# A nanobody against the ribonuclease P protein component: side chains at the interface

## The target surface and the starting nanobody

A tyrosine on an exposed strand is the landmark of this binding site. It belongs to the ribonuclease P protein component from a Bacteroidales bacterium, the protein partner of the RNA in the enzyme that trims precursor tRNAs. The sequence used here may be one domain of the protein. The binder is a nanobody, a single antibody domain that makes its contacts through three loops, CDR1, CDR2 and CDR3. Structures and changes in binding alike come from a computational model; they are plausible, but no experiment has confirmed them.

Target sequence: MDLSYPKSVRLHLRKDLEDLFTGENVFYNSLFKVYYRKTEDIGYSRFAVTVPKKNFKRAVHRNLLKRRVKESIRLNRSFLPEGRNFDFLLVYRVNEINNYAQIEAMVRNVFKCSKLLEK

Starting nanobody sequence: QVQLQESGGGLVQAGGSLRLSCAASGRISSDYIFGWFRKAPGKEREFVAAILGAGGNTYYADSVKGRFAFSRDNAKNTVYLQMNSLKPEDTAVYYCVASLVFYPGKNFESVVDYWGQGTQVTVSS

This is the structural model for those sequences.
């Protein structure tokens, strides 16, 4: 079975990120604050990951956490509902370095919760 | 399974204070977010407050901001809602809730995992 992504799912344009931050569409779990918005009908959801400098002063820690979150997103995209596409910004909201299993569990929680979001 | 037991409700005069407690029994992880809802006669159930996990932020409905304070004691698996400057419109049954997810606004109710039985708060004028 091919596990590749069909298209780039990285949300990186500054205007798109600013639109997310100015919206009031947010939810939380134990590790993430999640901003979301309905996207244009492009056939897939897009993601951005932030680890705030105020919580982690060293870049090596921020990059480690970002990598763990992005890998979790990549491997668990099949949990996203079909036909409802969103831009997501996941903000790692805690001060502790969590292991991959903990991070993956909360990323899966984000995807399961996205089934309840309004378009 | 988790059971939530509220206490501290009662009758109080307008301007008074009450402190609600909610004790969680069973296995509760630090991943759970706790909240309060309330139901007044003739009104829909509404969100009151939420507290994220250990060291987490608190969130309040606009109608109670500045008057209510939500706190959490993880050692006792208990959360507290301090209600000050109570008004007759605060009269309701107050429900403690627990969830792995907090949605600010109306969607939070739909993701609640556990509900308490409720405690009556009555504020007389």
């Amino acid at each position: 079975m091919d596990l590749s992504y069909p298209k780039s799912v990285r949300l990186h344009l500054r205007k798109d990120l600013e639109d997310l931050f100015t919206g009031e569409n947010v939810f939380y779990n134990s590790l993430f604050k999640v901003y979301y918005r309905k996207t244009e009908d492009i056939g897939y959801s897009r993601f951005a990951v932030t680890v705030p400098k105020k919580n982690f002063k060293r870049a090596v820690h921020r990059n480690l956490l970002k990598r763990r979150v992005k890998e979790s997103i990549r491997l668990n995209r099949s949990f996203l509902p079909e036909g409802r596409n969103f831009d997501f910004l996941l903000v790692y909201r805690v001060n502790e370095i969590n292991n991959y299993a903990q991070i993956e569990a909360m990323v899966r929680n984000v995807f399961k919760c996205s089934k309840l979001l309004e378009k | 399974q988790v059971q939530l037991q509220e206490s501290g409700g009662g009758l109080v005069q307008a301007g008074g204070s009450l402190r609600l407690s909610c004790a969680a029994s069973g296995r509760i992880s630090s991943d759970y977010i706790f909240g309060w809802f309330r139901k007044a006669p003739g009104k829909e159930r509404e969100f009151v407050a939420a507290i994220l996990g250990a060291g987490g932020n608190t969130y309040y409905a606009d109608s109670v901001k500045g008057r209510f304070a939500f706190s959490r004691d993880n050692a006792k698996n208990t959360v507290y809602l301090q209600m000050n400057s109570l008004k007759p419109e605060d009269t309701a049954v107050y429900y403690c809730v627990a969830s792995l997810v907090f949605y600010p606004g109306k969607n939070f109710e739909s993701v609640v995992d556990y509900w308490g039985q409720g405690t009556q708060v009555t504020v007389s004028s």

Residues are numbered sequentially along each chain as shown, not by an antibody scheme.

The landmark tyrosine is the target's Y28. In the starting model, four nanobody residues pack against it: L52 and Y59 from CDR2, and F102 and P104 from CDR3. Y59 also hydrogen-bonds to Y28, and F102 pairs with it backbone to backbone. Around this centre, the nanobody's D31 hydrogen-bonds to the target's S30, and I33 packs on N29. Further along CDR3, V101 lies on the target's F27 and C113, Y103 on F27 and L117, and V111 on L116. The target surface is therefore largely apolar and aromatic, with a positive charge, R93, at the CDR2 side.

## Around the target's Y28

The first mutant carries P to F at position 104, in CDR3. The proline packs on the target's Y28. The mutation is predicted to be deleterious, and the running best remains the starting design. F104 makes only slight contact with the target's V26 and Y28, while two hydrogen bonds elsewhere disappear: Y59 to Y28, and Y103 to the backbone of C113. The larger ring probably fits less well in the space the compact proline fills.

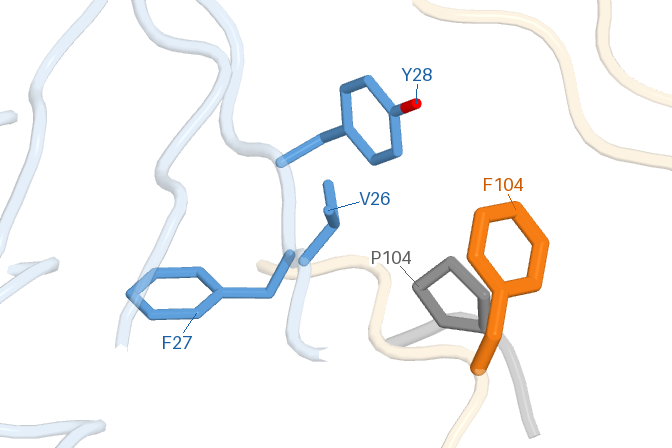
P to F at position 104, with the old side chain in gray, the new one in orange and the target's V26, F27 and Y28 in blue. In every panel, a dashed line is a polar contact in that particular model; some don't hold up in repeat predictions, and the text doesn't count them.

The next mutant combines L to D at position 52, in CDR2, with S to G at position 110, in CDR3. L52 packs on the target's Y28 and R93, whereas S110 has no steady contact with the target. The pair is expected to be a much weaker binder and is not kept. The model no longer settles on a dependable placement for the nanobody. Replacing an apolar side chain with a charged one beside Y28 is a likely contributor, even with R93 nearby, but the pair does not separate the two mutations.

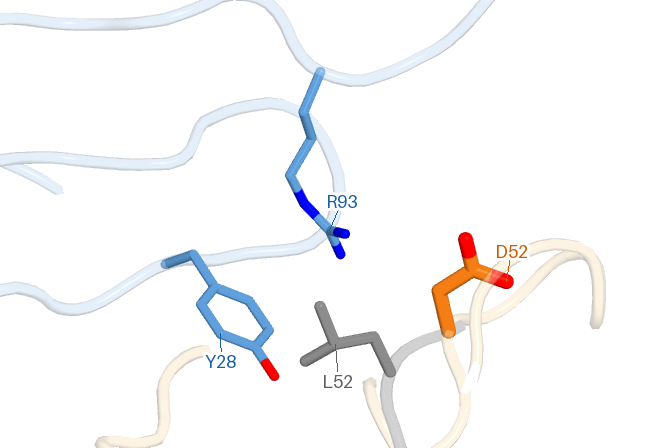
L to D at position 52, near the target's Y28 and R93.

Two aromatic residues change together in the following mutant: Y to T at position 59 and F to L at position 102. Y59 packs on and hydrogen-bonds to the target's Y28; F102 packs on the same residue and pairs with its backbone. The modelled interaction gets weaker, so both mutations are dropped. T59 retains both kinds of contact and L102 retains the backbone pairing, but L102 loses its packing. The whole pose shifts: I33 gains packing on the target's Y28 and S30, and the backbone of G55 reaches E96, while D31 loses its contacts with S30. Less aromatic surface facing Y28 may explain the drop, though neither mutation can be blamed alone.

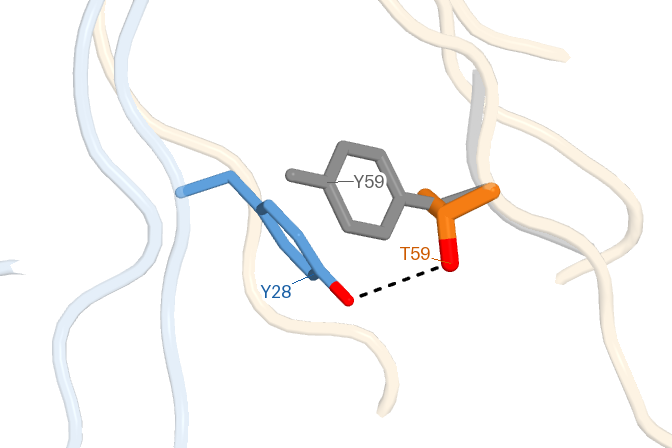
Y to T at position 59, with the old binder laid onto the new pose beside the target's Y28.

## CDR3 against F27, L116 and Y36

Here G to L at position 56, in CDR2, accompanies Y to H at position 103, in CDR3. G56 has no steady contact; Y103 packs on the target's F27 and L117 and hydrogen-bonds to the backbone of C113. The combination is predicted to be neutral, and the running best stays unchanged. L56 still touches nothing steadily. H103 keeps its packing on F27 and gains a hydrogen bond to the target's Y36, but loses the contacts with L117 and C113. The gains and losses may simply offset one another.

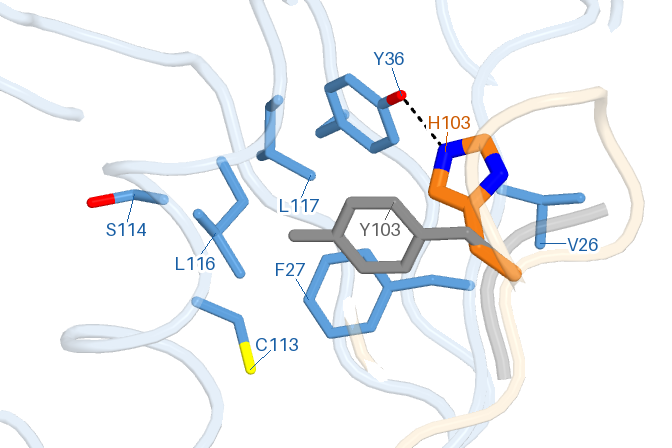
Y to H at position 103, among the target's F27, Y36, C113, L116 and L117.

The same position is revisited with Y to D at 103, joined by L to D at position 100. Y103 has the contacts just described, and L100 makes slight contact with the target's Y28, N29, S30 and N109. This double mutant is predicted to diminish binding severely and is set aside. No reliable pose remains from which to read new contacts. Two added negative charges, one of them where a tyrosine had rested on apolar F27 and L117, probably suit this surface poorly, but their separate effects are unknown.

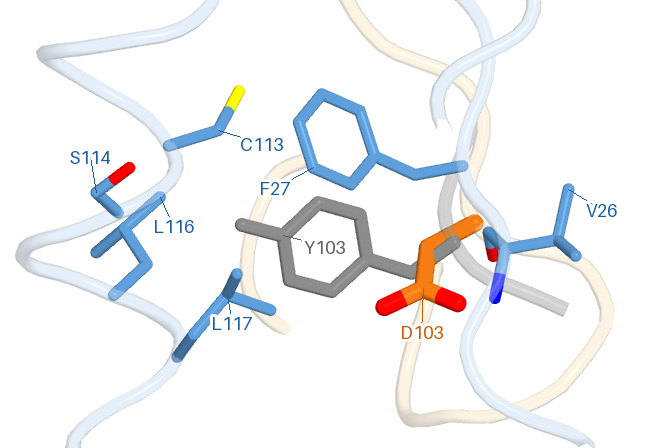
Y to D at position 103, near the target's F27, C113, L116 and L117.

A single mutation, V to A at position 111, comes next. This CDR3 valine packs on the target's L116. The mutant is expected to be a stronger binder and becomes the new running best, so A111 is carried forward. A111 itself makes only slight contact with L116, but the nanobody's Y103 now packs on that leucine as well. The smaller side chain may leave room for the neighbouring tyrosine, which would explain why losing a direct contact does no harm.

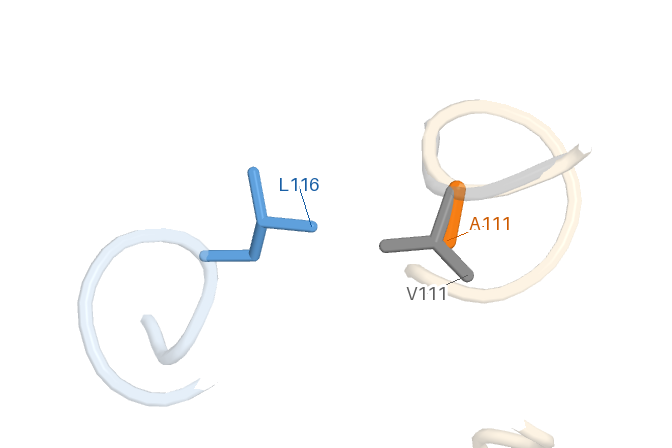
V to A at position 111, beside the target's L116.

With A111 in place, N changes to R at position 107, in CDR3. The asparagine has no steady target contact. The mutation is predicted to be neutral and is not adopted. R107 does form a hydrogen bond to the target's Y36, so the long polar side chain can reach a partner. The contacts do not explain why this brings no expected improvement.

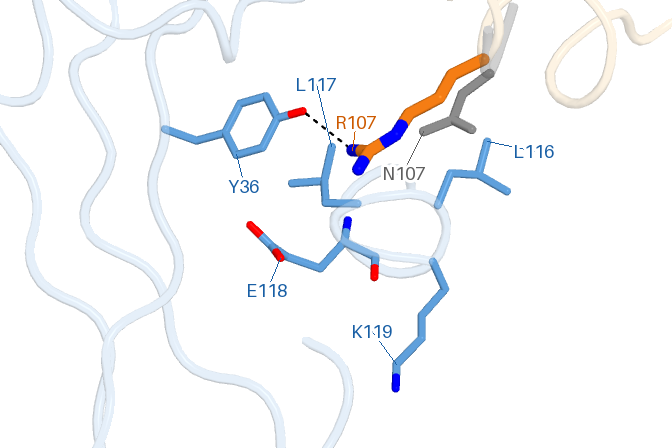
N to R at position 107, near the target's Y36, L116 and L117.

## CDR1 and CDR2 along the strand

Attention returns to position 59 in CDR2, this time with Y to N alone. In the running best, Y59 packs on the target's Y28. The mutant is expected to be a weaker binder, and Y59 is retained. N59 makes no steady contact with the target, and the backbone hydrogen bond from A54 to the target's R93 is also lost. A small polar side chain probably cannot replace the broad face of an aromatic ring against Y28.

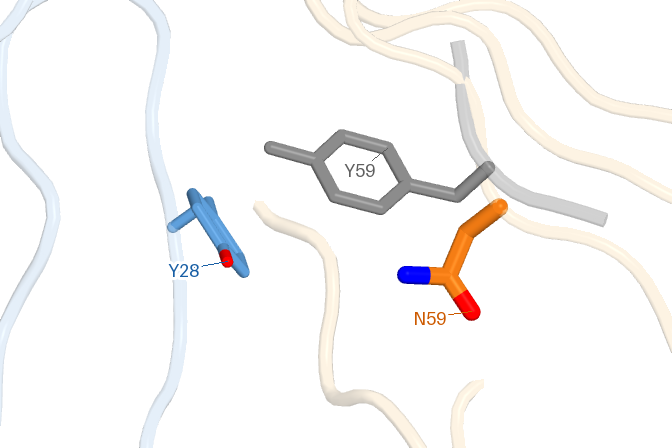
Y to N at position 59, beside the target's Y28.

The next mutant pairs D to I at position 31, in CDR1, with V to F at position 101, in CDR3. D31 hydrogen-bonds to the target's S30 and packs on S30 and M106; V101 packs on F27 and C113. The modelled interaction gets far weaker, and neither mutation is kept. The model offers no trustworthy arrangement of the two chains. Isoleucine cannot supply the aspartate's polar contact, and phenylalanine is bulkier than valine, so either change could be responsible.

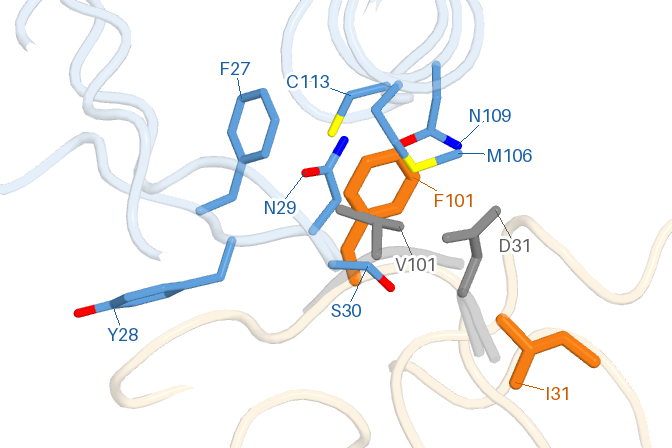
D to I at position 31 and V to F at position 101, around the target's F27, Y28, S30, M106 and C113.

Position 59 now changes from Y to D, together with N to I at position 107. Y59 packs on the target's Y28, and N107 has no steady contact. The pair is predicted to be strongly deleterious, leaving the running best in place. Again, the predicted pose is too uncertain to interpret. Aspartate both removes the aromatic ring and puts a charge near Y28, which is a plausible cause, but the contribution of I107 is not isolated.

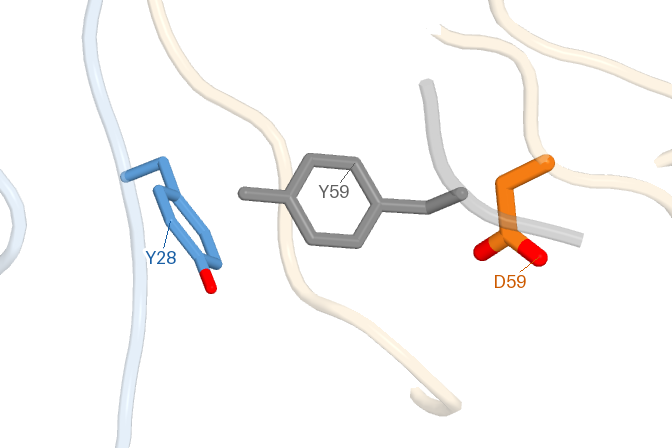
Y to D at position 59, beside the target's Y28.

Another double mutant has D to T at position 31 and Y to I at position 59. The aspartate contacts the target's S30 and M106, and the tyrosine packs on Y28. Binding is predicted to diminish, so D31 and Y59 both stay. T31 hydrogen-bonds to S30 through its backbone but no longer packs there or on M106, and I59 has only slight contact with Y28. The hydrogen bonds from A54 and N57 to the target's R93 vanish too. The smaller contact area on both loops fits the decline, without dividing it between the two mutations.

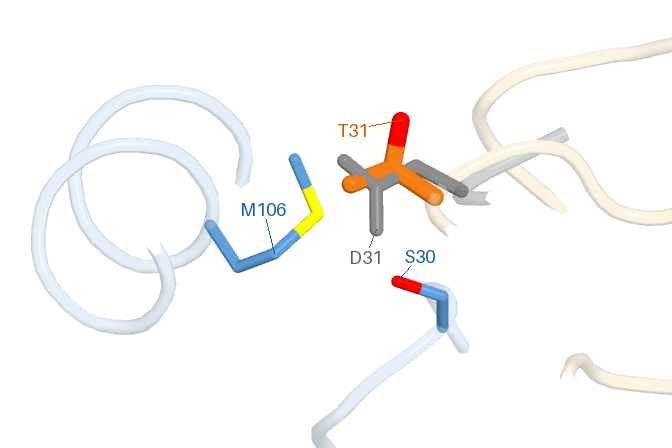
D to T at position 31, near the target's S30 and M106.

D to L at position 31 is then tested alone, again replacing the aspartate that hydrogen-bonds to the target's S30 and packs on S30 and M106. The mutation is predicted to be deleterious and is rejected. L31 preserves the packing on both target residues, and its backbone still hydrogen-bonds to S30. What goes missing is the aspartate's own hydrogen bond, along with the one from the backbone of A54 to the target's R93. Apolar bulk therefore seems an incomplete substitute for a polar, charged side chain here.

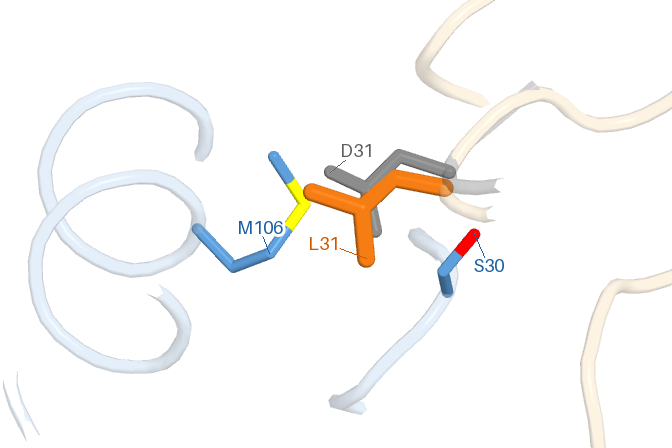
D to L at position 31, near the target's S30 and M106.

Larger rings enter both loops in the next mutant: I to F at position 33, in CDR1, and Y to W at position 59, in CDR2. I33 packs on the target's N29 and Y59 on Y28. The combination is predicted to be neutral, so the running best does not change. F33 spreads its packing over Y28, N29 and S30, while W59 remains on Y28. In exchange, D31 loses its packing on M106, L52 loses Y28, and A54 loses its backbone hydrogen bond to R93. Added aromatic contact may be cancelled by these losses.

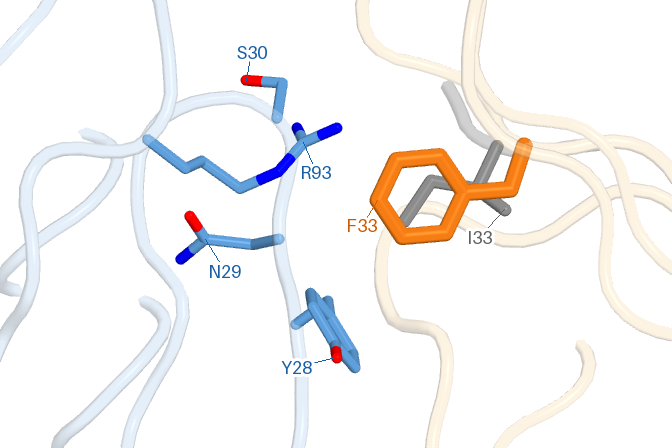
I to F at position 33, near the target's Y28, N29, S30 and R93.

## R93, the helix and the length of CDR3

The next two mutations are N to D at position 57, in CDR2, and Y to F at position 103, in CDR3. N57 hydrogen-bonds to the target's R93; Y103 packs on F27, L116 and L117 and hydrogen-bonds to the backbone of C113. The double mutant is predicted to boost binding and becomes the running best, carrying both D57 and F103 forward with A111. D57 forms a salt bridge with R93. F103 gives up the hydrogen bond but packs on F27, C113, L116 and L117. Opposite charges at one site and a more apolar ring at the other both suit their surroundings, though the model does not show how much each contributes.

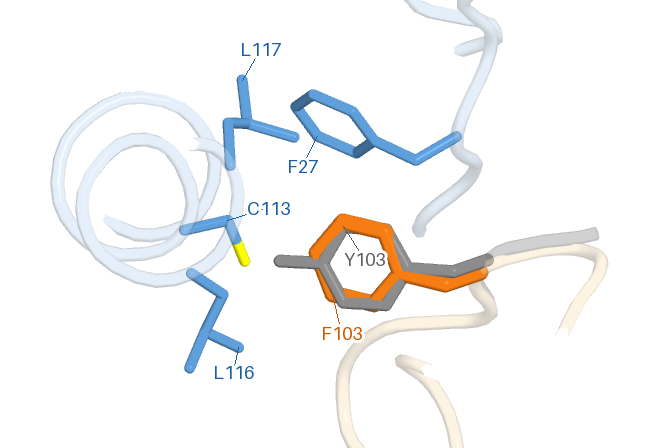
Y to F at position 103, among the target's F27, C113, L116 and L117.

V to E at position 101 then replaces a CDR3 valine that packs on the target's F27 and C113. The mutant is expected to be a much weaker binder, and V101 is kept. E101 hydrogen-bonds to the target's N109 and still packs on C113, but its packing on F27 is gone. One new polar contact evidently does not compensate in the model, probably because a charged side chain is a poor match for this largely apolar spot.

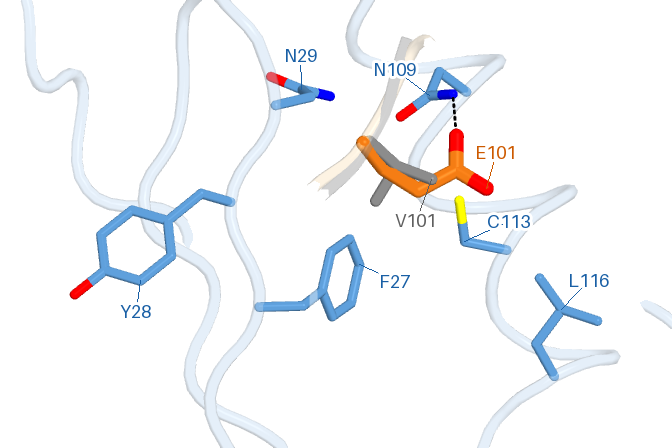
V to E at position 101, near the target's F27, N109 and C113.

N to R at position 107 returns in the current background, now combined with F to W at position 108. N107 makes slight contact with the target's L116 and K119; F108 has no steady contact. The pair is predicted to be beneficial and is the new running best, so R107 and W108 are carried forward. R107 hydrogen-bonds to the target's Y36 and to the backbone of L116, while W108 still has no steady target contact. The arginine's longer polar reach is a reasonable explanation, but R107 alone was neutral in the earlier background, so W108 or the changed surroundings may also matter.

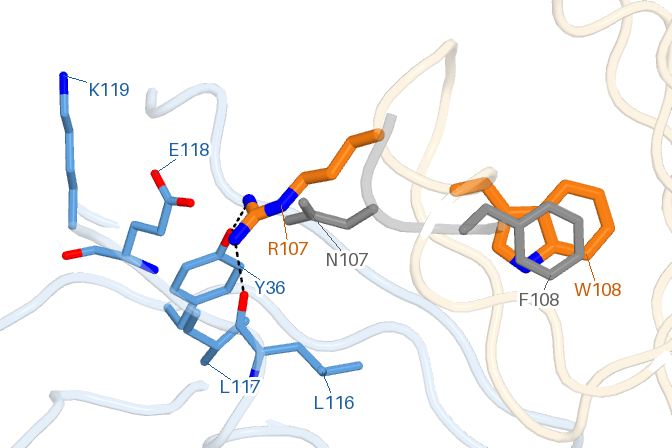
N to R at position 107 and F to W at position 108, near the target's Y36, L116 and L117.

A further double mutant brings Y to W at position 59 together with L to V at position 100. Y59 packs on the target's Y28, and L100 makes slight contact with Y28, N29 and N109. The modelled interaction gets weaker, and both original residues remain. W59 still packs on Y28; V100 keeps its slight contacts with N29 and N109 but loses the one with Y28. The shorter valine may contribute, yet these small differences do not fully explain the result or assign it to one mutation.

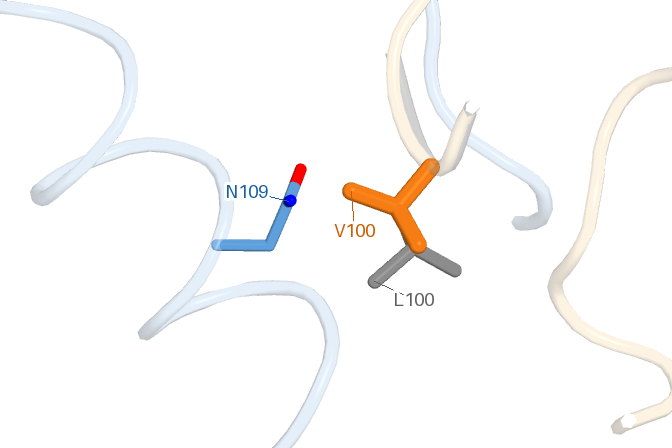
L to V at position 100, near the target's N109.

V to I at position 112, near the end of CDR3, changes a residue without steady target contact. It is predicted to be neutral and is not adopted. I112 has no steady contact either. Exchanging one apolar side chain for a slightly larger one, away from the target, gives little reason to expect a change.

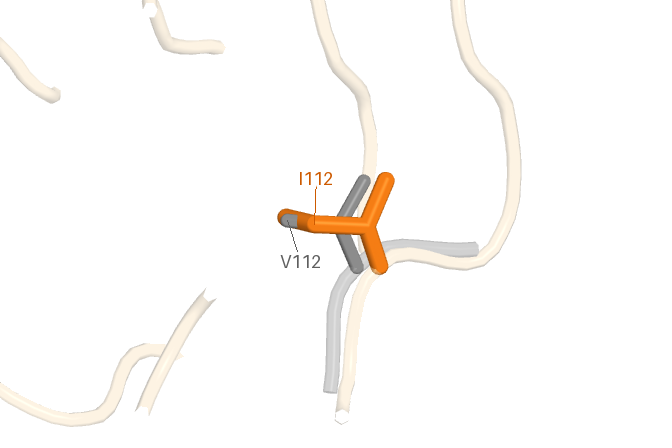
V to I at position 112, with no target residue close enough to be drawn.

## The resulting complex

The overall best is the running best that carries D57, F103, R107, W108 and A111. It is expected to be a far stronger binder than the starting nanobody, and its modelled interface is confidently placed.

Final nanobody sequence: QVQLQESGGGLVQAGGSLRLSCAASGRISSDYIFGWFRKAPGKEREFVAAILGAGGDTYYADSVKGRFAFSRDNAKNTVYLQMNSLKPEDTAVYYCVASLVFFPGKRWESAVDYWGQGTQVTVSS

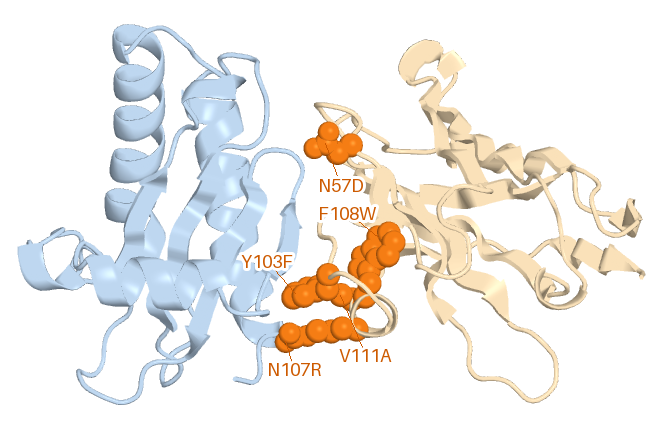
The whole final complex, with the target in pale blue, the binder in pale orange and the side chains that differ from the start as orange spheres.

## What this target asks of a binder

The predictions favor a nanobody that covers the target's Y28 with apolar and aromatic side chains. At position 59, an aromatic ring is the safest choice: N alone is unfavorable, as are the pairs containing T, D or I. Tryptophan keeps the packing but offers no clear advantage, being neutral in one pair and unfavorable in another. L52, F102 and P104 complete this patch. Phenylalanine at 104 is unfavorable by itself, while the evidence against D at 52 and L at 102 comes from pairs.

Next to the strand, aspartate at 31 is favored for its polar contact with the target's S30. Leucine alone weakens the predicted interaction despite good packing, and the pairs with I or T point the same way. Position 33 tolerates I or, in a neutral pair, F.

Facing the target's F27 and the helix residues C113 and L116, CDR3 needs apolar side chains of the right size. V101 is best left alone: glutamate is strongly unfavorable, and so is the pair containing phenylalanine. An aromatic ring suits position 103, with F part of a favorable pair, while D appears in a strongly unfavorable one. Alanine at 111 is favored over valine, perhaps because it leaves space for residue 103. Leucine at 100 is a sensible default, since both pairs that replace it are unfavorable.

Charge belongs where it has a partner. Aspartate at 57 can meet the target's R93, and arginine at 107 can reach Y36 and the backbone of L116, although each was adopted alongside another mutation. The main thing to avoid is an acidic side chain set against the apolar surface, where even a new hydrogen bond, as with E101, need not rescue the predicted binding.